Target, the ParE toxin of a Hyphomicrobiales parDE type II toxin-antitoxin system: MKSRRVSFSEQAQADLFEIETWLEAQISKQTARRYVDRLIETCTKLDLASNRGSSRDDVVAGLRVIGFERRITIAFVVDETDVLILRLFRSGKDWETAFGDD

Starting binder, an antibody Fv: VH: QVQLVQSGAEVKKPGASVKVSCKGSGYTFTSFSMHWVRQAPGQRLEWIGEIFPDNRETKYNQKFKGRVTLTVDISASTAYMELSSLRSEDTAVYYCAREYYPKSLAIWGQGTLVTVSS VL: DVVMTQSPLSLPVTPGEPASISCRSSQSLLSRNVLRYLNWYLQKPGQSPQLLIYGGSLRASGVPDRFSGSGSGTDFTLKISRVEAEDVGVYYCMQTLHDPHTFGQGTKVEIK

Predicted starting complex, target first:
């Protein structure tokens, strides 16, 4: 099984901070941090399971999406050596419009 | 339109206490942590502590533990910092600052000068 | 306490030219190999600090794109691609991963 390097785009990093802030307002600082840690861990496990989720080539060529605990949509692309996490969207967002053309 | 407005300058003698207020407006007061930071003349910024108004959870810089108390009055959308047993080294501008991104201080009050002199 | 060390402490600049400020942390500010808990602030003369950069490289809302941040674990850089007169003041880095949160000494940027 081929391992790939997982990295996070600048927008994905900003998305992670925004998810943490949102959860702090809903629950607590400690719970929010643990949730984001588990979300990051799920993303990094795509190193060995890069073909998980659904292909959404109809939105952007090469795009894949996977859900996390029915609350977050993880949007990523995969090549021979890398997985790039592009965005993380909260449930109920119209995330398809964030990618624009195509 | 988000604002933090602090109480006015204070002059205190060593051994006294001071209580600085910080009124927030233009946002939901209970949704964001409030931090306190000070700056002595010509010195770097120094973090004092934080309070989350919803549950009043606090965290203090241990340098100030035992002398500083952070409180809130939710109905008045106001945070307070009380510093006791004042020393001349406590002469500084004291700021309140609201967290927006985790631990990132996006909105600052105008500052309150506290002067401690004999 | 985590020590934050800025360099240089004084930075005279000519308008229109680039500027670069470094900040070094005595401990890593990288969480889970992804998030960097390092912020940059500007304190203009007579004003309260204002947030420029969070997360090591993410611009706060309303901050011009001439400001950029980079770095990873212990070494961080703030760059201004073209300094403007309004950019003068003292720049501070702040770490927020380790308790207590700590600031650098400040870098005074001024027009020469």
């Amino acid at each position: 099984m081929k391992s790939r390097r997982v990295s996070f785009s600048e927008q994905a990093q900003a998305d992670l901070f925004e998810i943490e802030t949102w959860l702090e307002a809903q629950i607590s600082k400690q719970t929010a941090r643990r949730y984001v840690d588990r979300l990051i861990e799920t993303c990094t496990k795509l190193d060995l399971a890069s073909n998980r989720g659904s292909s959404r080539d109809d939105v952007v060529a090469g795009l894949r999406v996977i859900g996390f605990e029915r609350r977050i949509t993880i949007a990523f692309v995969v090549d021979e050596t890398d997985v790039l996490i592009l965005r993380l969207f909260r449930s109920g967002k119209d995330w398809e419009t964030a990618f624009g053309d195509d | 339109q988000v604002q933090l407005v602090q109480s006015g300058a204070e002059v205190k003698k060593p051994g006294a206490s001071v209580k600085v207020s910080c009124k927030g407006s233009g946002y939901t007061f209970t949704s964001f942590s409030m931090h306190w930071v000070r700056q002595a003349p010509g010195q770097r910024l120094e973090w004092i502590g934080e309070i989350f108004p919803d549950n009043r959870e606090t965290k203090y810089n241990q340098k100030f533990k035992g002398r500083v108390t952070l409180t809130v009055d939710i109905s008045a959308s106001t945070a307070y910092m009380e510093l006791s047993s004042l020393r001349s080294e406590d002469t500084a501008v004291y700021y309140c600052a609201r967290e927006y991104y985790p631990k990132s201080l996006a909105i600052w009050g105008q500052g309150t000068l506290v002067t401690v002199s004999s | 306490d985590v020590v934050m060390t800025q360099s240089p402490l004084s930075l005279p600049v000519t308008p229109g030219e680039p500027a670069s400020i470094s900040c070094r942390s005595s401990q890593s500010l990288l969480s889970r190999n992804v998030l960097r808990y390092l912020n940059w602030y500007l304190q203009k003369p007579g004003q309260s600090p204002q947030l420029l950069i969070y997360g090591g490289s993410l611009r706060a809302s309303g901050v011009p794109d001439r400001f950029s941040g980079s770095g990873s674990g212990t070494d961080f850089t703030l760059k201004i691609s073209r300094v403007e007169a309004e950019d003068v003041g003292v720049y501070y880095c702040m770490q927020t991963l380790h308790d207590p949160h700590t600031f650098g000494q400040g870098t005074k940027v001024e027009i020469k």

Binder residues carry HC or LC for heavy or light chain, and unprefixed residues are the target's. Numbering runs sequentially along each chain, without an antibody scheme.

The site is mostly helical. The LC covers a hydrophobic patch around Leu16, Phe17 and Ile40, bordered by Asp37, while the HC faces Thr21, Glu24 and Lys29. All complexes are models and all outcomes are predictions drawn from them, not measurements. Each step is compared with the working design, the best so far.

## Step 1: HC 52 and 102

HC p.Phe52Asn with HC p.Pro102Trp appears highly detrimental to predicted binding. HC Phe52 only grazes Glu24, whereas HC Pro102 rests against Phe17, Glu20 and Thr21. Tryptophan may be too bulky there, but the variant has no reliable pose and neither change is isolated.

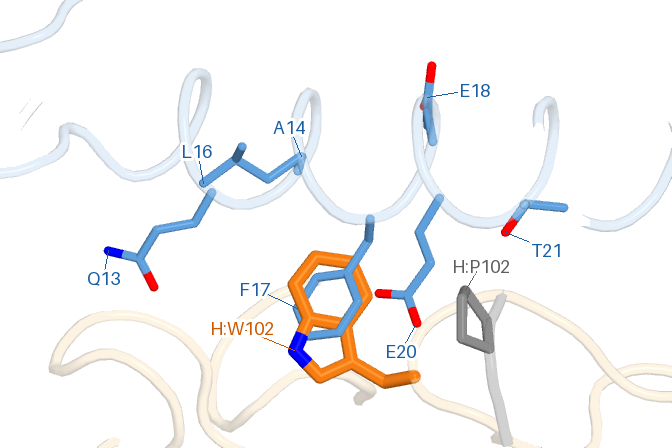
HC p.Pro102Trp overlaid on the earlier pose, with the old side chain gray, the new orange, and target residues including Phe17, Glu20 and Thr21 blue. Dashes in these pictures mark polar contacts in a single prediction; the text goes by what most predictions agree on, which may be fewer bonds.

## Step 2: LC 55

As I read the prediction, LC p.Gly55Leu is a large loss for binding. The glycine lies just within reach of Phe17, and with leucine the complex cannot be placed confidently. There is probably little room for a side chain.

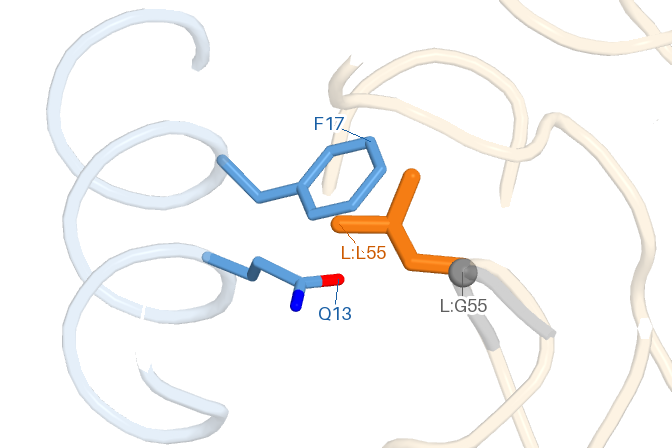
LC p.Gly55Leu on the earlier pose, beside Gln13 and Phe17.

## Step 3: HC 50 and LC 35

Binding is modelled for HC p.Glu50Asp with LC p.Leu35Tyr, which hurt it badly. HC Glu50 forms a salt bridge with Lys29, and LC Leu35 nestles among Gln13, Leu16, Phe17 and Ile40. Aspartate may fall short or tyrosine may crowd the patch; no dependable pose settles it.

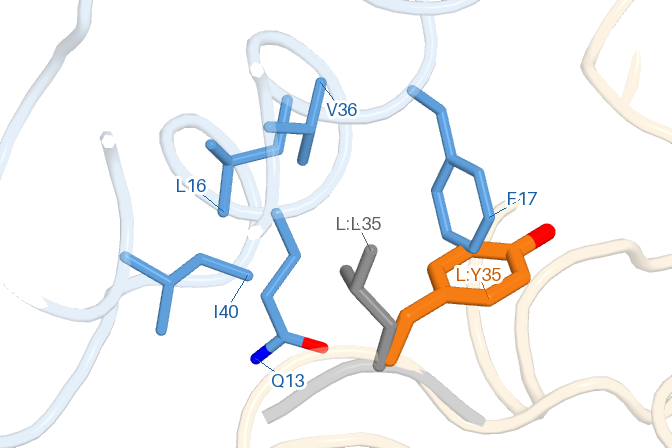
LC p.Leu35Tyr on the earlier pose, near Leu16, Phe17 and Ile40.

## Step 4: HC 50 and LC 37

The predicted effect of HC p.Glu50Lys with LC p.Tyr37Ala is strongly detrimental. The first puts a positive charge where an acid pairs with Lys29. The second removes a side chain that meets Phe17 and hydrogen-bonds to Glu20. Either could be responsible, and the new geometry is uncertain.

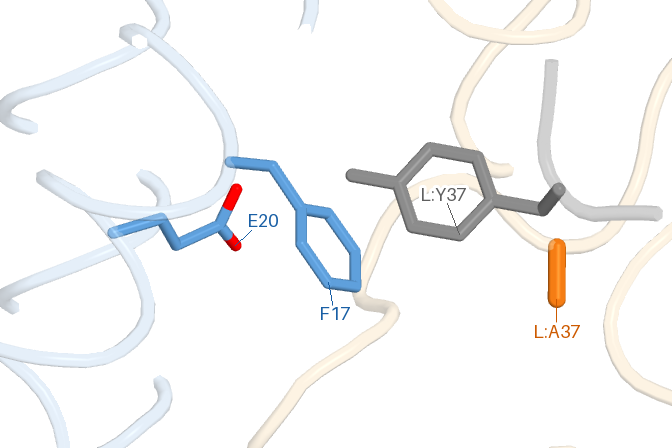
LC p.Tyr37Ala with Phe17 and Glu20.

## Step 5: LC 55

LC p.Gly55Asp appears very damaging to modelled binding. No trustworthy pose emerges, but a carboxylate seems a poor neighbor for the Phe17 ring that glycine skims. Since leucine also fares badly, size is the likelier shared problem.

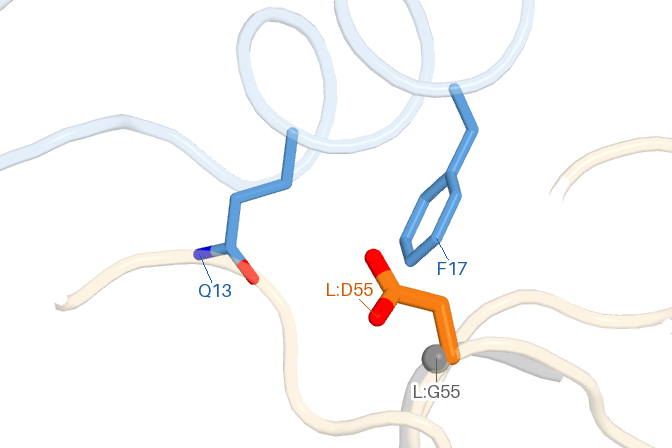
LC p.Gly55Asp on the earlier pose, beside Gln13 and Phe17.

## Step 6: HC 50 and 102

The way I see it, HC p.Glu50Asp with HC p.Pro102Gln is a large predicted loss. The shorter acid may weaken the Lys29 salt bridge, while glutamine may fit poorly where compact proline meets Phe17, Glu20 and Thr21. Without a credible pose, both remain inferences.

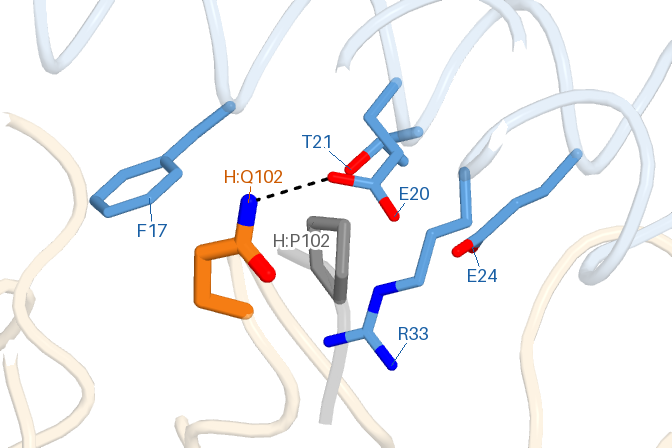
HC p.Pro102Gln near Phe17, Glu20 and Thr21.

## Step 7: LC 37 and 54

Binding is computed for LC p.Tyr37Lys with LC p.Tyr54Leu, which weaken it sharply. Both tyrosines lie against Phe17, LC Tyr54 from the framework, and LC Tyr37 also bonds to Glu20. The new contacts are unresolved, but losing aromatic packing is a plausible cause.

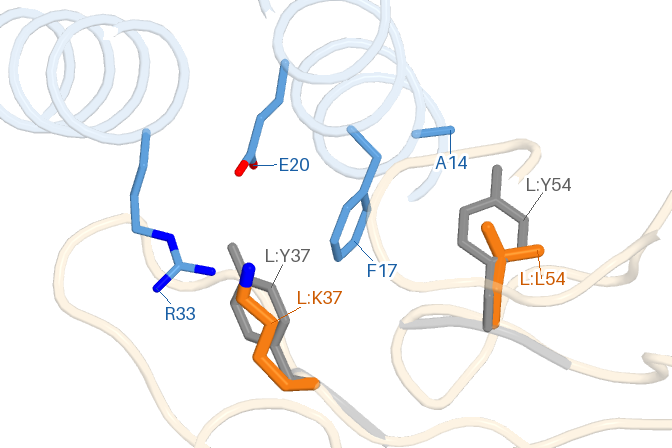
LC p.Tyr37Lys and LC p.Tyr54Leu on the earlier pose, with Ala14, Phe17, Glu20 and Arg33.

## Step 8: LC 35 and 55

The effect of LC p.Leu35Asn with LC p.Gly55Ala on predicted binding is very unfavorable. A polar amide replaces leucine on the hydrophobic patch, and a methyl group is added near Phe17. The model finds no convincing arrangement, and we cannot tell whether alanine alone is tolerated.

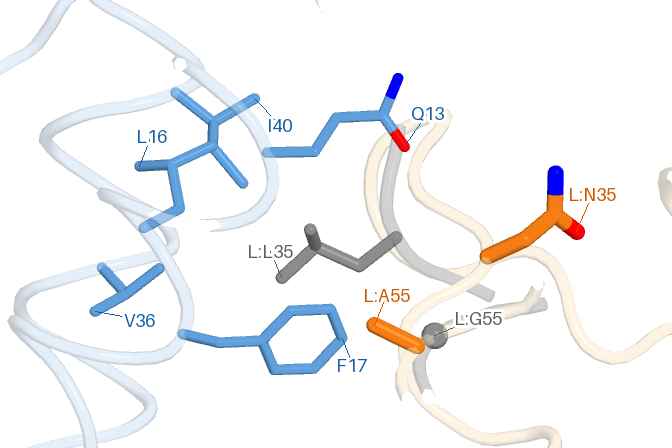
LC p.Leu35Asn and LC p.Gly55Ala on the earlier pose, near Gln13, Leu16 and Phe17.

## Step 9: LC 35 and 54

LC p.Leu35Asn with LC p.Tyr54Met appears severely detrimental to computed binding. Both original residues press against Phe17, so poorer coverage of that ring is a reasonable guess, though no firm pose supports it. The starting sequence remains the working design.

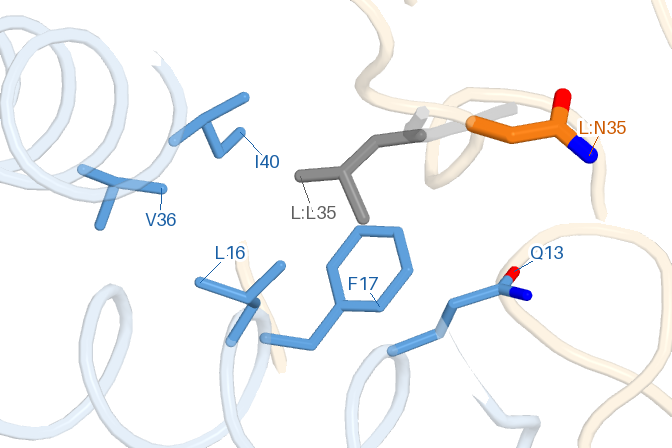
LC p.Leu35Asn on the earlier pose, near Leu16, Phe17 and Ile40.

## Step 10: HC 52 and LC 36

I read HC p.Phe52Arg with LC p.Arg36Thr as a non-event for predicted binding. Where phenylalanine brushes Glu24, HC Arg52 hydrogen-bonds to the Glu24 and Ile27 backbone and leans on Ser28. LC Thr36 keeps a faint contact with Phe17 but not Gln13, and HC Pro102 loses its packing against Thr21. Gains and losses may cancel, and neither change is kept.

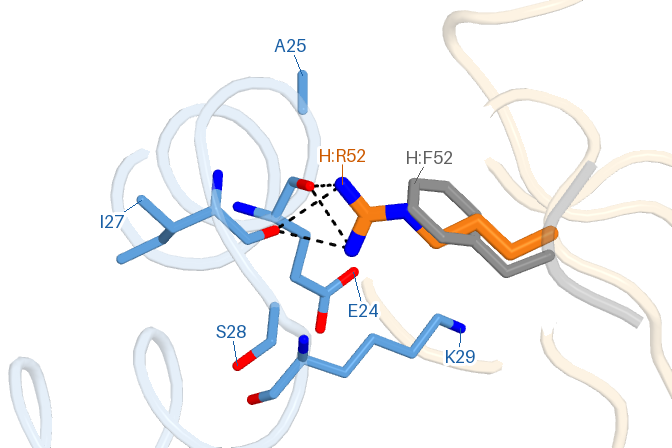
HC p.Phe52Arg near Glu24, Ile27 and Ser28.

## Step 11: HC 100 and LC 31

Binding is modelled for HC p.Tyr100Asp with LC p.Ser31Tyr, which help it greatly. LC Ser31 has no stable partner, but tyrosine reaches Arg33 and Asp37, packing against both and hydrogen-bonding to Asp37. HC position 100 goes from a backbone hydrogen bond with Thr21 to a marginal contact. The new tyrosine is the more visible explanation, although the pair shares the credit. Both enter the working design.

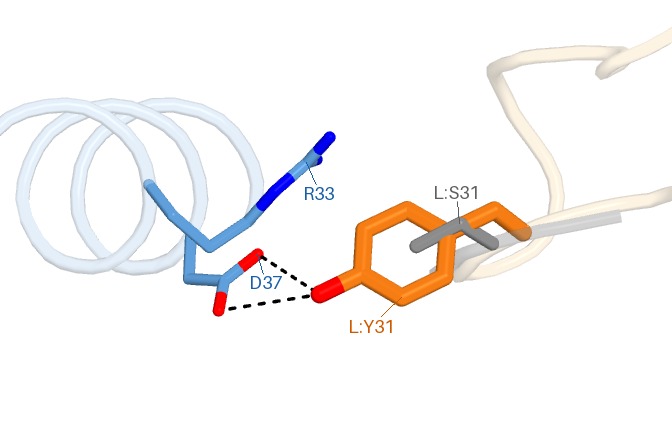
LC p.Ser31Tyr with Arg33 and Asp37.

## Step 12: HC 50 and LC 32

The predicted effect of HC p.Glu50Arg with LC p.Arg32Leu is detrimental. HC Glu50, now only lightly touching Lys29, becomes a like charge beside it. LC Leu32 packs against Asp37 and Ile40 but gives up arginine's salt bridge to Asp37. Elsewhere, HC Tyr101 and HC Lys103 gain contacts while HC Pro102 and LC Arg36 lose some. Poorer charge matching probably dominates, and the pair is dropped.

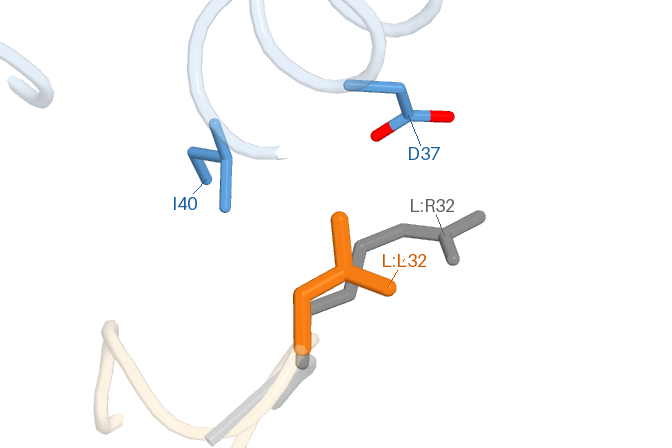
LC p.Arg32Leu with Asp37 and Ile40.

## Step 13: HC 33 and LC 58

HC p.Ser33Asp with LC p.Leu58Phe appears detrimental to predicted binding. HC Asp33 turns a hydrogen bond with Lys29 into a salt bridge, LC Phe58 keeps leucine's partners, and LC Arg36 gains a salt bridge to Glu10. However, LC Val34 loses its packing with Ile40, and LC Leu35 with Gln13. The larger ring may displace its neighbors, but the contacts give no clear answer. Neither change is retained.

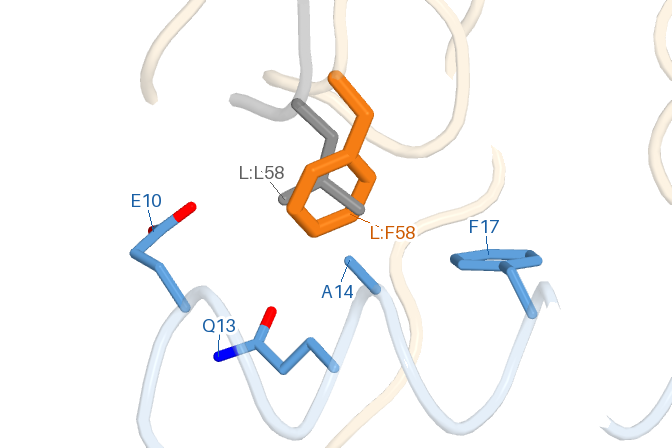
LC p.Leu58Phe with Glu10, Gln13, Ala14 and Phe17.

## Step 14: LC 57

To my eye, LC p.Ser57Thr is a non-event for modelled binding. Both side chains merely skim Glu10, so the added methyl seems to have little to do. HC Lys103 gains packing against Glu20 without evident benefit, and the working design stands.

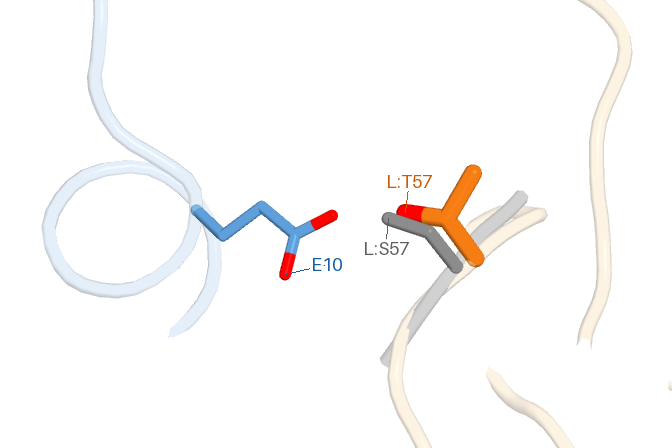
LC p.Ser57Thr beside Glu10.

## Step 15: HC 54

Binding is computed for HC p.Asp54Arg, which helps it. Aspartate makes no lasting contact, whereas arginine hydrogen-bonds to the backbone of Glu24, Ala25 and Ile27. HC Ser31 also settles against Ala25. A long, positive hydrogen-bond donor likely suits the carbonyls exposed at a helix end. This change acts alone, so it earns the credit, and it is carried forward.

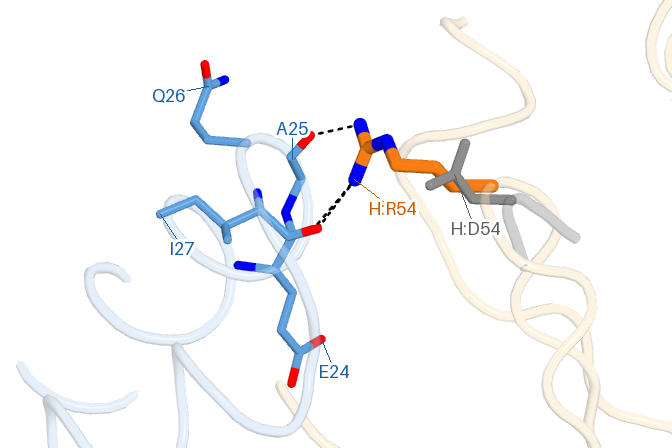
HC p.Asp54Arg with Glu24, Ala25, Gln26 and Ile27.

## Step 16: HC 33 and 102

The effect of HC p.Ser33Thr with HC p.Pro102Ser on predicted binding is favorable. Threonine preserves the Lys29 hydrogen bond, while serine trades proline's packing for a light touch on Phe17. HC Phe32 now packs against Thr21, HC Phe52 against Glu24, and HC Arg54 against Ile27. Lost are the HC Glu99 salt bridge to Lys29, HC Ser31 packing with Ala25, and a backbone hydrogen bond that HC Asp100 makes to Thr21 in the preceding model. The loops may settle into a better overall fit. Both changes are kept.

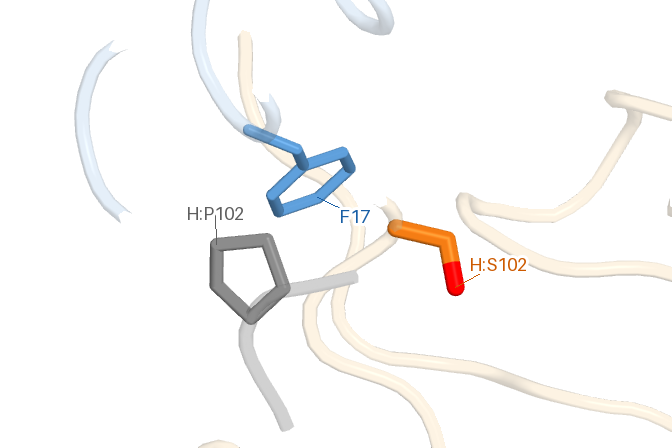
HC p.Pro102Ser beside Phe17, with the old binder overlaid on the new pose.

## Step 17: HC 31

HC p.Ser31Gly appears inconsequential for predicted binding. Either residue only brushes Ala25, suggesting that this side chain contributes little. Serine stays.

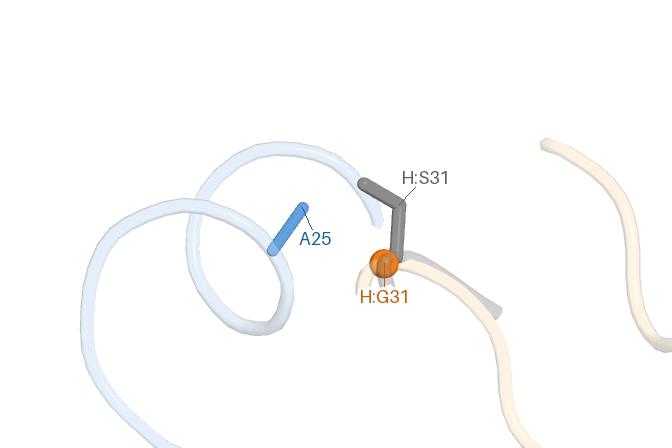
HC p.Ser31Gly beside Ala25.

## What the predictions favor

The best of the series is the step 16 design, which has a confidently modelled interface and is predicted to bind far better than the start. It carries HC p.Ser33Thr, HC p.Asp54Arg, HC p.Tyr100Asp, HC p.Pro102Ser and LC p.Ser31Tyr.

Its sequence: VH: QVQLVQSGAEVKKPGASVKVSCKGSGYTFTSFTMHWVRQAPGQRLEWIGEIFPRNRETKYNQKFKGRVTLTVDISASTAYMELSSLRSEDTAVYYCAREDYSKSLAIWGQGTLVTVSS VL: DVVMTQSPLSLPVTPGEPASISCRSSQSLLYRNVLRYLNWYLQKPGQSPQLLIYGGSLRASGVPDRFSGSGSGTDFTLKISRVEAEDVGVYYCMQTLHDPHTFGQGTKVEIK

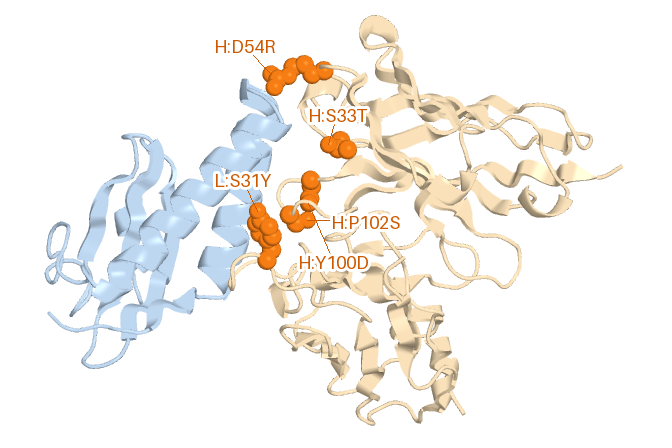
The whole final complex, with the target pale blue, the binder pale orange, and side chains differing from the start as orange spheres.

The predictions favor hydrophobic cover for Phe17 from LC Leu35, LC Tyr37 and LC Tyr54, with glycine at LC 55 and leucine nearby at LC 58. At Asp37 they favor hydrogen bonding and opposite charge, from LC Tyr31 and LC Arg32. Around Lys29 they favor HC Glu50 and a small hydroxyl residue at HC 33, with HC Arg54 reaching the backbone from Glu24 to Ile27.

They disfavor bulk at LC 55 and, judging only from paired changes, large residues at HC 102, positive charge at HC 50, polar replacements for LC Leu35, and removing the aromatic rings around Phe17.